# Editing a nanobody against a histidine kinase

The target is a histidine kinase from the Bacteroidota/Chlorobiota group, possibly just one domain of it.

Target sequence: MTEFEEFETEDDLHEAVSSVYHDLNNPLSIIAGNAQFLLELSQEKDLDEQFASSAQDIQEASQRMSESLQRLTRLKDHLEDQQ

Starting nanobody, numbered sequentially along the chain: QVQLVESGGGLVQPGGRLRLSCAASGFTFNGAVMQWYRQSPGTERELVAAIAPGGGLTDYGDSVKGRFTISRDNAKTTVYLEMNSLKPEDTATYYCSANSLGREYWGRGTQVTVSS

The predicted pose of the binder on its target:
Amino acid sequence: MTEFEEFETEDDLHEAVSSVYHDLNNPLSIIAGNAQFLLELSQEKDLDEQFASSAQDIQEASQRMSESLQRLTRLKDHLEDQQ
Amino acid sequence: QVQLVESGGGLVQPGGRLRLSCAASGFTFNGAVMQWYRQSPGTERELVAAIAPGGGLTDYGDSVKGRFTISRDNAKTTVYLEMNSLKPEDTATYYCSANSLGREYWGRGTQVTVSS
């Protein structure tokens, strides 16, 4: 219970959610950016369609994760309004 | 808000050198694909150079390969284009572009003119 007692204020909750958001969004952005680069390169170099398909799958997964992180931010904002 | 601000353009003689900078803010720079495009009046915009997150992969338009170098400094959130052996055909407005999480952002451009 002592770990959960560290959330003593609304500001502590905001800081925790913001930290988790940044910890996930940063590596996600790198994954999405590299997938986009590989997709564009595969088209320019006429690589096998399987390379483009794999890069596309990674980018679509990254987009779904980004949308989930945005929902976390909206939940945080909603909880602020409840206070 | 996203901002991409290009600088370093100008007038230079053929065979000359220029270094363009693009200062970026308002997005996760480390995960963005950063690019330079250029456009002359009456032509389609063309890719000049692109650099992946981390800087390990680059791509260049055929007409600039071997003469231009793209690089990035993540600590300064800045992307660079070093232009050597400039030709009159390189005359254009140069635009900085970022692709971050499926969104594409553009700067306002900087003019490069290569003329005697």

Every structure and binding outcome here comes from prediction, and none has been measured.

## P to L at position 53, L to Q at position 101

The starting nanobody is the first reference. Its P53, in CDR2, rests on target I30, G33 and N34, while L101, in CDR3, grazes target S29 and A32. Could you tell me whether these edits improve affinity?

Prediction: No, affinity drops. The design has no reliable pose. Losing proline's rigidity or making position 101 polar could be responsible.

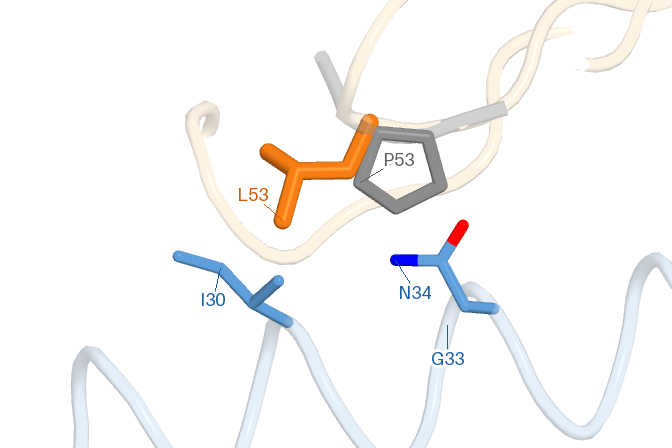
P to L at position 53, laid onto the reference pose by target I30, G33 and N34, with the old side chain gray, the new one orange and target residues blue. In every panel, a dashed line is a polar contact in that particular model; the discussion ignores those that don't recur across predictions.

## T to Q at position 28, G to V at position 31

In CDR1, T28 brushes target N25, N26 and S29, and G31 brushes target S29, I30 and G33. Would swapping the reference for this design improve our hit?

Prediction: No, a setback. No convincing complex emerges. Valine may crowd the helix where glycine fits, though either edit could be at fault.

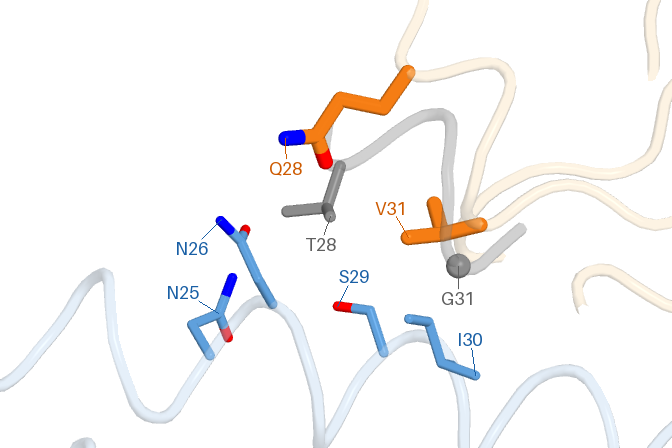
The edits at positions 28 and 31, with target N25, N26, S29 and I30.

## T to L at position 28

Binder T28 makes only glancing contact with target N25, N26 and S29. What does this edit do to target engagement?

Prediction: Probably stronger engagement. L28 settles against target S29, and its longer, nonpolar side chain likely covers the helix better. This design becomes the reference.

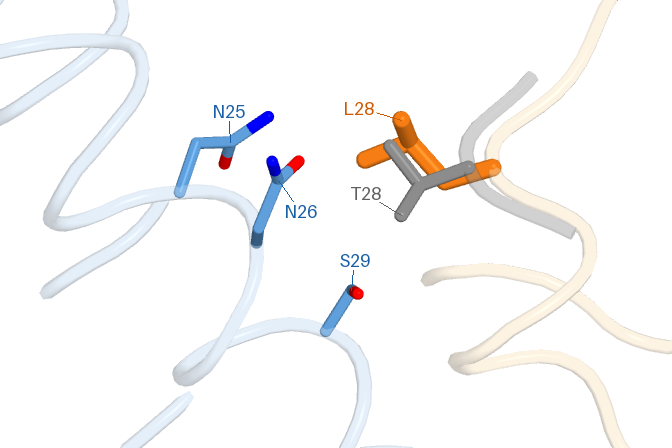
T to L at position 28, with target N25, N26 and S29.

## G to D at position 31, P to G at position 53

Binder G31 skims target S29, I30 and G33, and P53 lies against target I30, G33 and N34. Does this design show enhanced affinity over the reference?

Prediction: No, greatly diminished. The nanobody cannot be placed with confidence. Aspartate may put charge in a tight space, while glycine removes the ring that covered the helix.

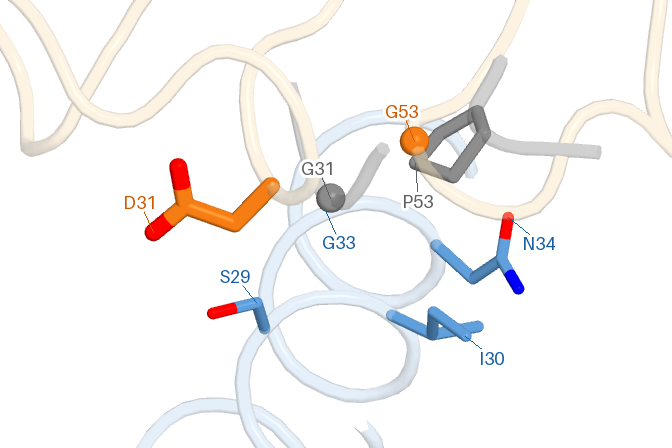
The edits at positions 31 and 53, with target S29, I30, G33 and N34.

## G to Y at position 31, N to K at position 99

Binder G31 sits lightly by target S29, I30 and G33, and N99, in CDR3, grazes target Q36 and E40. How does this design fare against the reference?

Prediction: It fares far worse, with no dependable pose. Lysine could in principle pair with target E40, but tyrosine may be too bulky for position 31. The two effects cannot be separated.

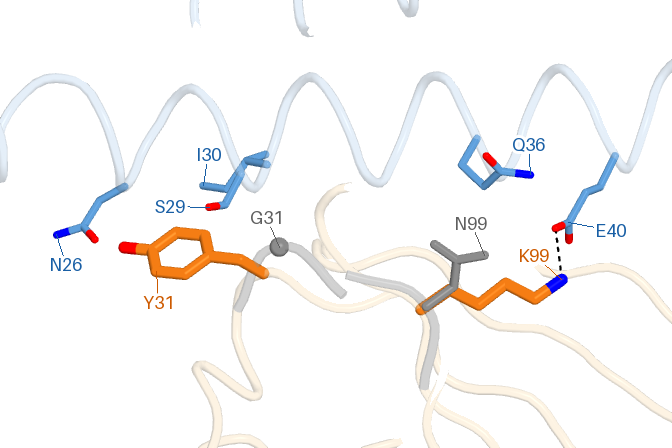
The edits at positions 31 and 99, with target S29, I30, Q36 and E40.

## G to I at position 31, P to R at position 53

Binder G31 lightly and P53 more closely contact the helix around target I30 and G33. Could you tell me whether these edits improve affinity?

Prediction: No, affinity drops sharply. The pose is again uncertain. Target G33 has no side chain, so the binder can approach closely there, and larger residues plausibly prevent that.

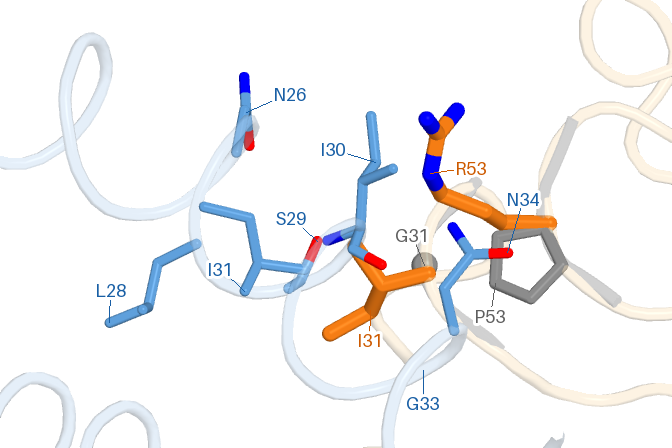
The edits at positions 31 and 53, laid onto the reference pose by target S29, I30, G33 and N34.

## V to L at position 33, L to F at position 101

Binder V33, in CDR1, contacts target G33 and F37, and L101 now leans on target S29. Would adopting this design improve our hit?

Prediction: Yes, a large improvement. L33 meets target Q36 and F37. F101 spreads across target N25, L28, S29, A32, S62 and S66, with a backbone hydrogen bond to Q59. Binder N99 gains packing on target Q36, and binder D59 gains target F37 but loses a salt bridge to K45.

The ring's broad footprint probably matters, although leucine may share the credit. Both edits enter the reference.

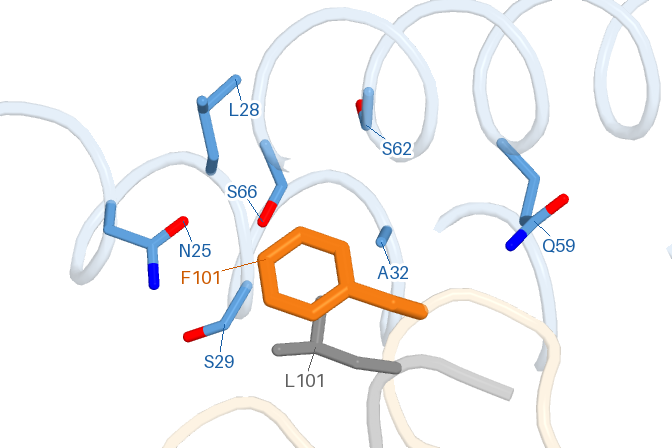
L to F at position 101, with target N25, L28, S29, A32, Q59, S62 and S66.

## G to S at position 54, G to E at position 55

Neither of these CDR2 glycines keeps steady contact with the target. What follows for engagement when both are replaced?

Prediction: Probably stronger engagement. S54 hydrogen-bonds to target N34, including through backbone, while E55 finds no lasting partner. Binder G31 gains a backbone-to-backbone hydrogen bond with target G33, and F101 reaches target Q63.

Serine's small hydroxyl suits an asparagine partner and seems the likelier contributor, but it is not tested alone. Both edits are carried forward.

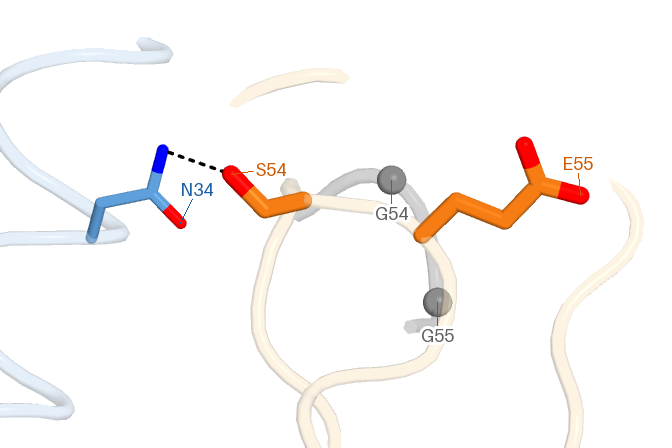
The edits at positions 54 and 55, with target N34.

## P to V at position 53

Binder P53 covers target I30, G33 and N34. Does valine here give enhanced affinity over the reference?

Prediction: No, diminished. V53 keeps target I30 and makes a backbone hydrogen bond to N34, but packs less widely, and binder G31 loses its bond to target G33. Proline probably supplies both fit and loop shape, consistent with the earlier losses involving this position.

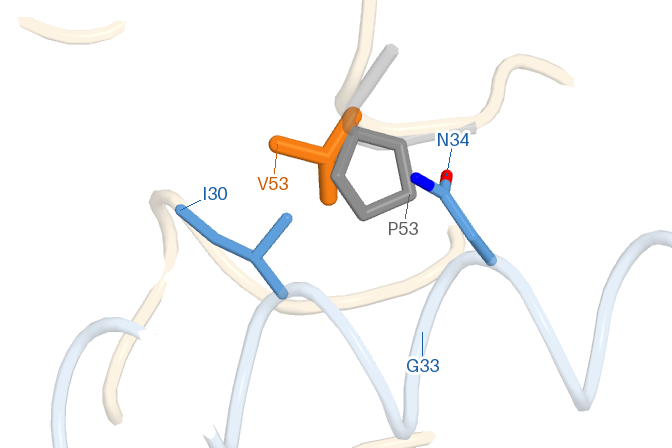
P to V at position 53, with target I30, G33 and N34.

## L to V at position 33, A to G at position 52

Binder L33 lies on target Q36 and F37, and A52, in CDR2, also meets F37. How does this design compare with the reference?

Prediction: It fares worse. V33 contacts target G33, Q36 and F37, but G52 hardly reaches F37. Binder A50 loses target F37, P53 loses target I30, and the G31 hydrogen bond disappears. Trimming both side chains likely loosens the fit around the aromatic ring.

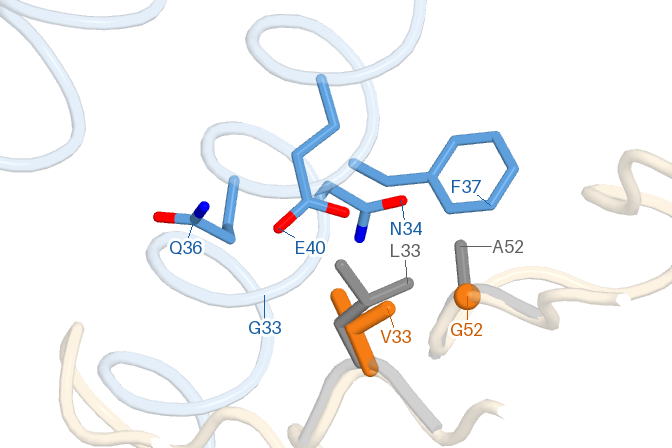
The edits at positions 33 and 52, with target G33, Q36 and F37.

## G to A at position 31, L to Y at position 33

Binder G31 bonds to the backbone of target G33, and L33 rests on target Q36 and F37. Could you tell me whether these edits improve affinity?

Prediction: No, affinity drops steeply. No trustworthy pose remains. Even a methyl group may be too much at position 31, or tyrosine may overfill the space beside target F37.

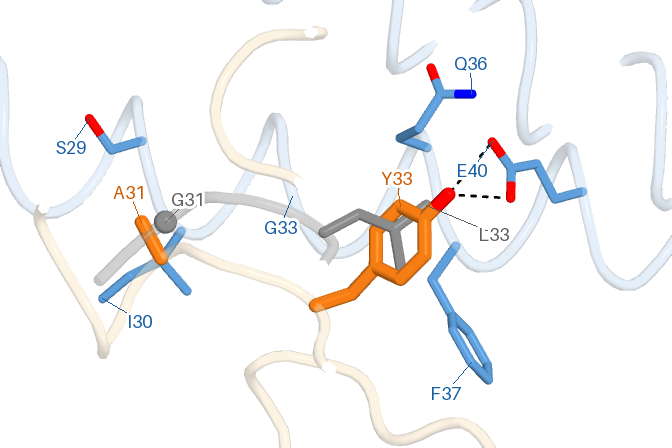
The edits at positions 31 and 33, with target G33, Q36 and F37.

## N to W at position 30, F to I at position 101

Binder N30, in CDR1, grazes target I30. F101 spans target N25, L28, S29, A32, S62, Q63 and S66, its backbone hydrogen bond now going to Q63. Would this design improve our hit?

Prediction: No, a setback. W30 packs against target N26 and I30, but I101 retains only S29, and binder G31 loses its hydrogen bond. Tryptophan's gain apparently cannot make up for the missing phenyl ring.

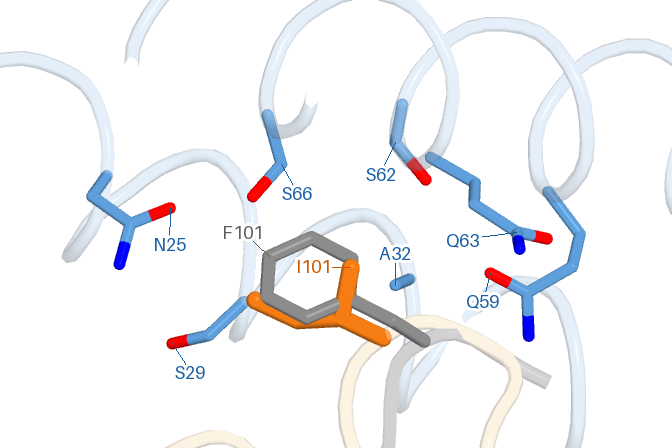
F to I at position 101, with target N25, S29, A32, S62, Q63 and S66.

## L to V at position 57

Binder L57, in CDR2, sits against target F37. What does this edit mean for engagement?

Prediction: Probably no change in engagement. V57 still contacts target F37, suggesting that a shorter nonpolar side chain suffices. The reference keeps leucine.

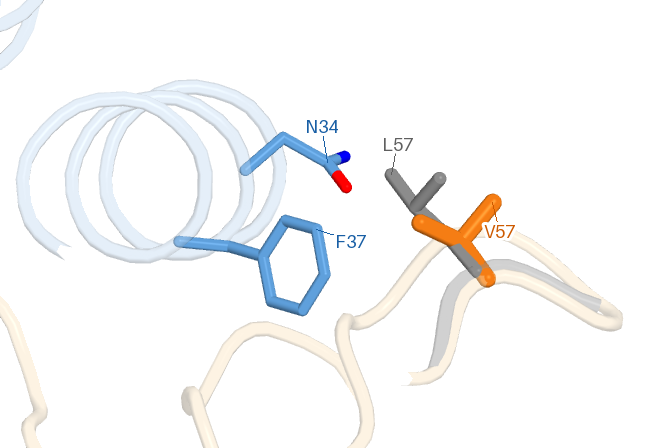
L to V at position 57, with target N34 and F37.

## N to K at position 30, S to Y at position 54

Binder N30 brushes target I30, and S54 hydrogen-bonds to target N34. Does this design show enhanced affinity over the reference?

Prediction: No, much diminished. K30 still only brushes target I30, Y54 has no stable contact, and binder G31 loses its bond. The likeliest cause is that tyrosine cannot reproduce serine's short-range bonding, though lysine may contribute.

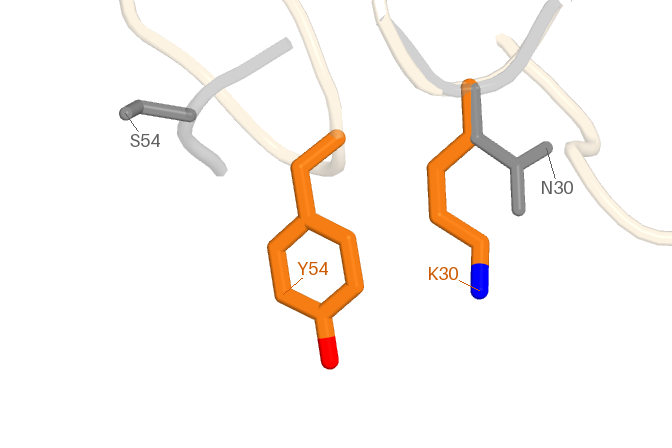
The edits at positions 30 and 54, with the old binder laid onto the new pose and no target residue near enough to draw.

## L to M at position 28, L to I at position 33

Binder L28 contacts target N25 and S29, and L33 contacts target Q36 and F37. How does this design fare against the reference?

Prediction: It fares far worse. M28 adds target N26, I33 adds target G33, and binder L57 gains target L38. However, hydrogen bonds from binder G31 to target G33 and binder Q35 to target E40 vanish, as does binder D59's packing on target F37. Isoleucine branches near the backbone and may shift the fit, but methionine is not ruled out.

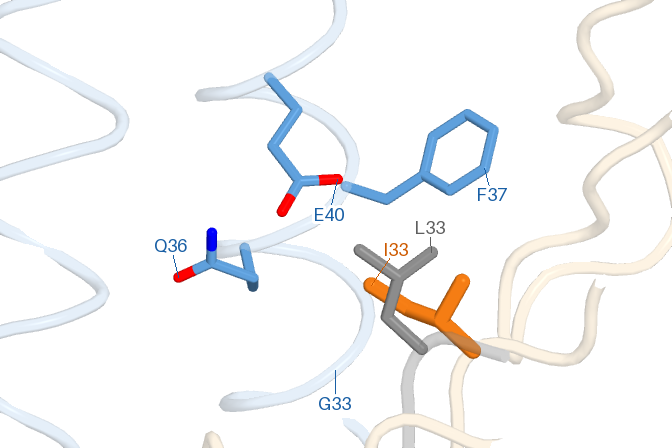
L to I at position 33, with target G33, Q36, F37 and E40.

## A to I at position 52, T to H at position 58

In CDR2, A52 nestles against target F37, which T58 only grazes. Could you tell me whether these edits improve affinity?

Prediction: No, affinity drops substantially. I52 still meets target F37, while H58 has no persistent contact. Binder G31 loses its bond, and binder D59 loses target L41. The larger isoleucine may push the surfaces apart.

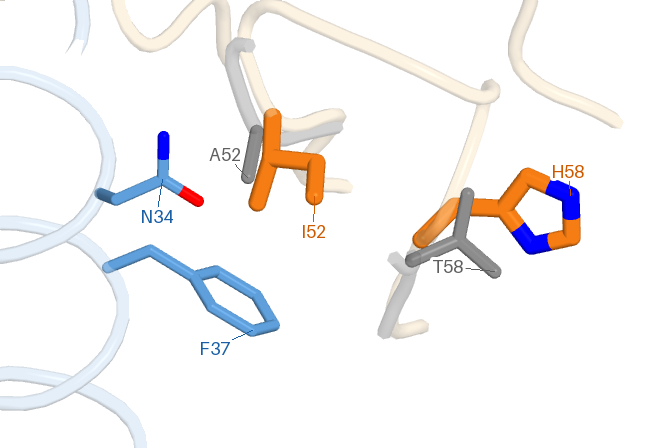
The edits at positions 52 and 58, with target N34 and F37.

## L to F at position 28, F to T at position 101

Binder L28 lies on target N25 and S29, and F101 bridges the target patches around S29 and Q63. Would switching to this design improve our hit?

Prediction: No, a setback. F28 contacts target N26, S29 and I30, but T101 keeps only S29. Binder D59 regains its salt bridge to target K45, while binder G31 loses its bond. As with isoleucine, a smaller residue at position 101 probably leaves too much surface uncovered.

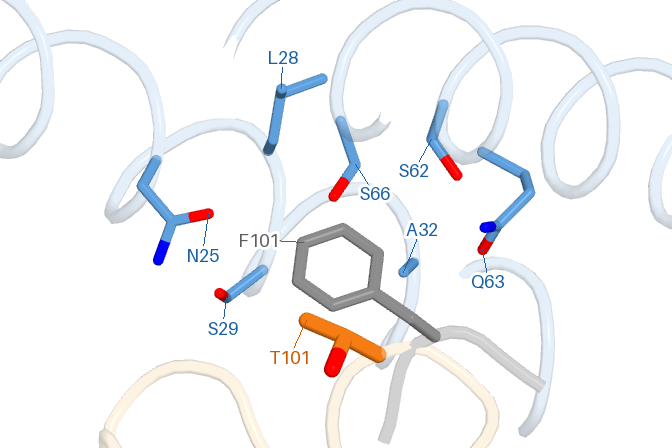
F to T at position 101, with target N25, L28, S29, A32, S62, Q63 and S66.

## What this target wants from a binder

The best design carries T to L at position 28, V to L at position 33, G to S at position 54, G to E at position 55 and L to F at position 101. It is predicted to bind far better than the start, with moderate confidence in its interface.

Final sequence: QVQLVESGGGLVQPGGRLRLSCAASGFLFNGALMQWYRQSPGTERELVAAIAPSEGLTDYGDSVKGRFTISRDNAKTTVYLEMNSLKPEDTATYYCSANSFGREYWGRGTQVTVSS

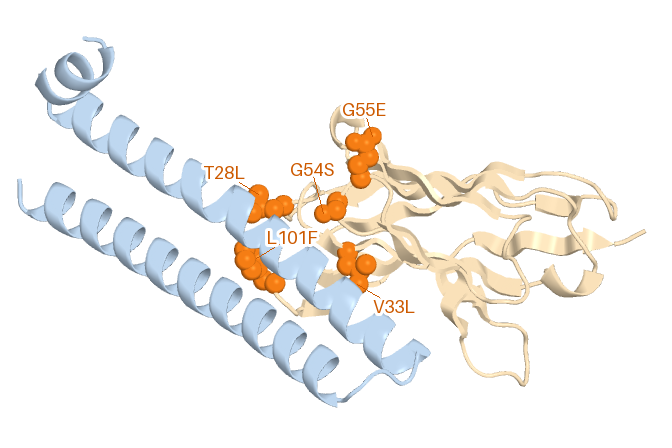
The final complex, with the target pale blue, the binder pale orange and side chains that differ from the start as orange spheres.

The predictions favor leucine at binder position 28, against target N25 and S29, and phenylalanine at 101, reaching across to target S62, Q63 and S66. Around target F37 they favor compact nonpolar packing from binder L33, A50, A52 and either leucine or valine at 57, with D59 alongside. Polar support comes from binder S54 bonding to target N34, Q35 bonding to target E40, and N99 resting on target Q36.

Near target G33, the predictions favor keeping binder G31 and P53. Once the G31 backbone bond forms, every weaker design with a usable pose lacks it. They disfavor a side chain at position 31, a smaller residue at 101, bulk at 52 or 54, and departures from leucine at 33, although each of these lessons rests on paired edits.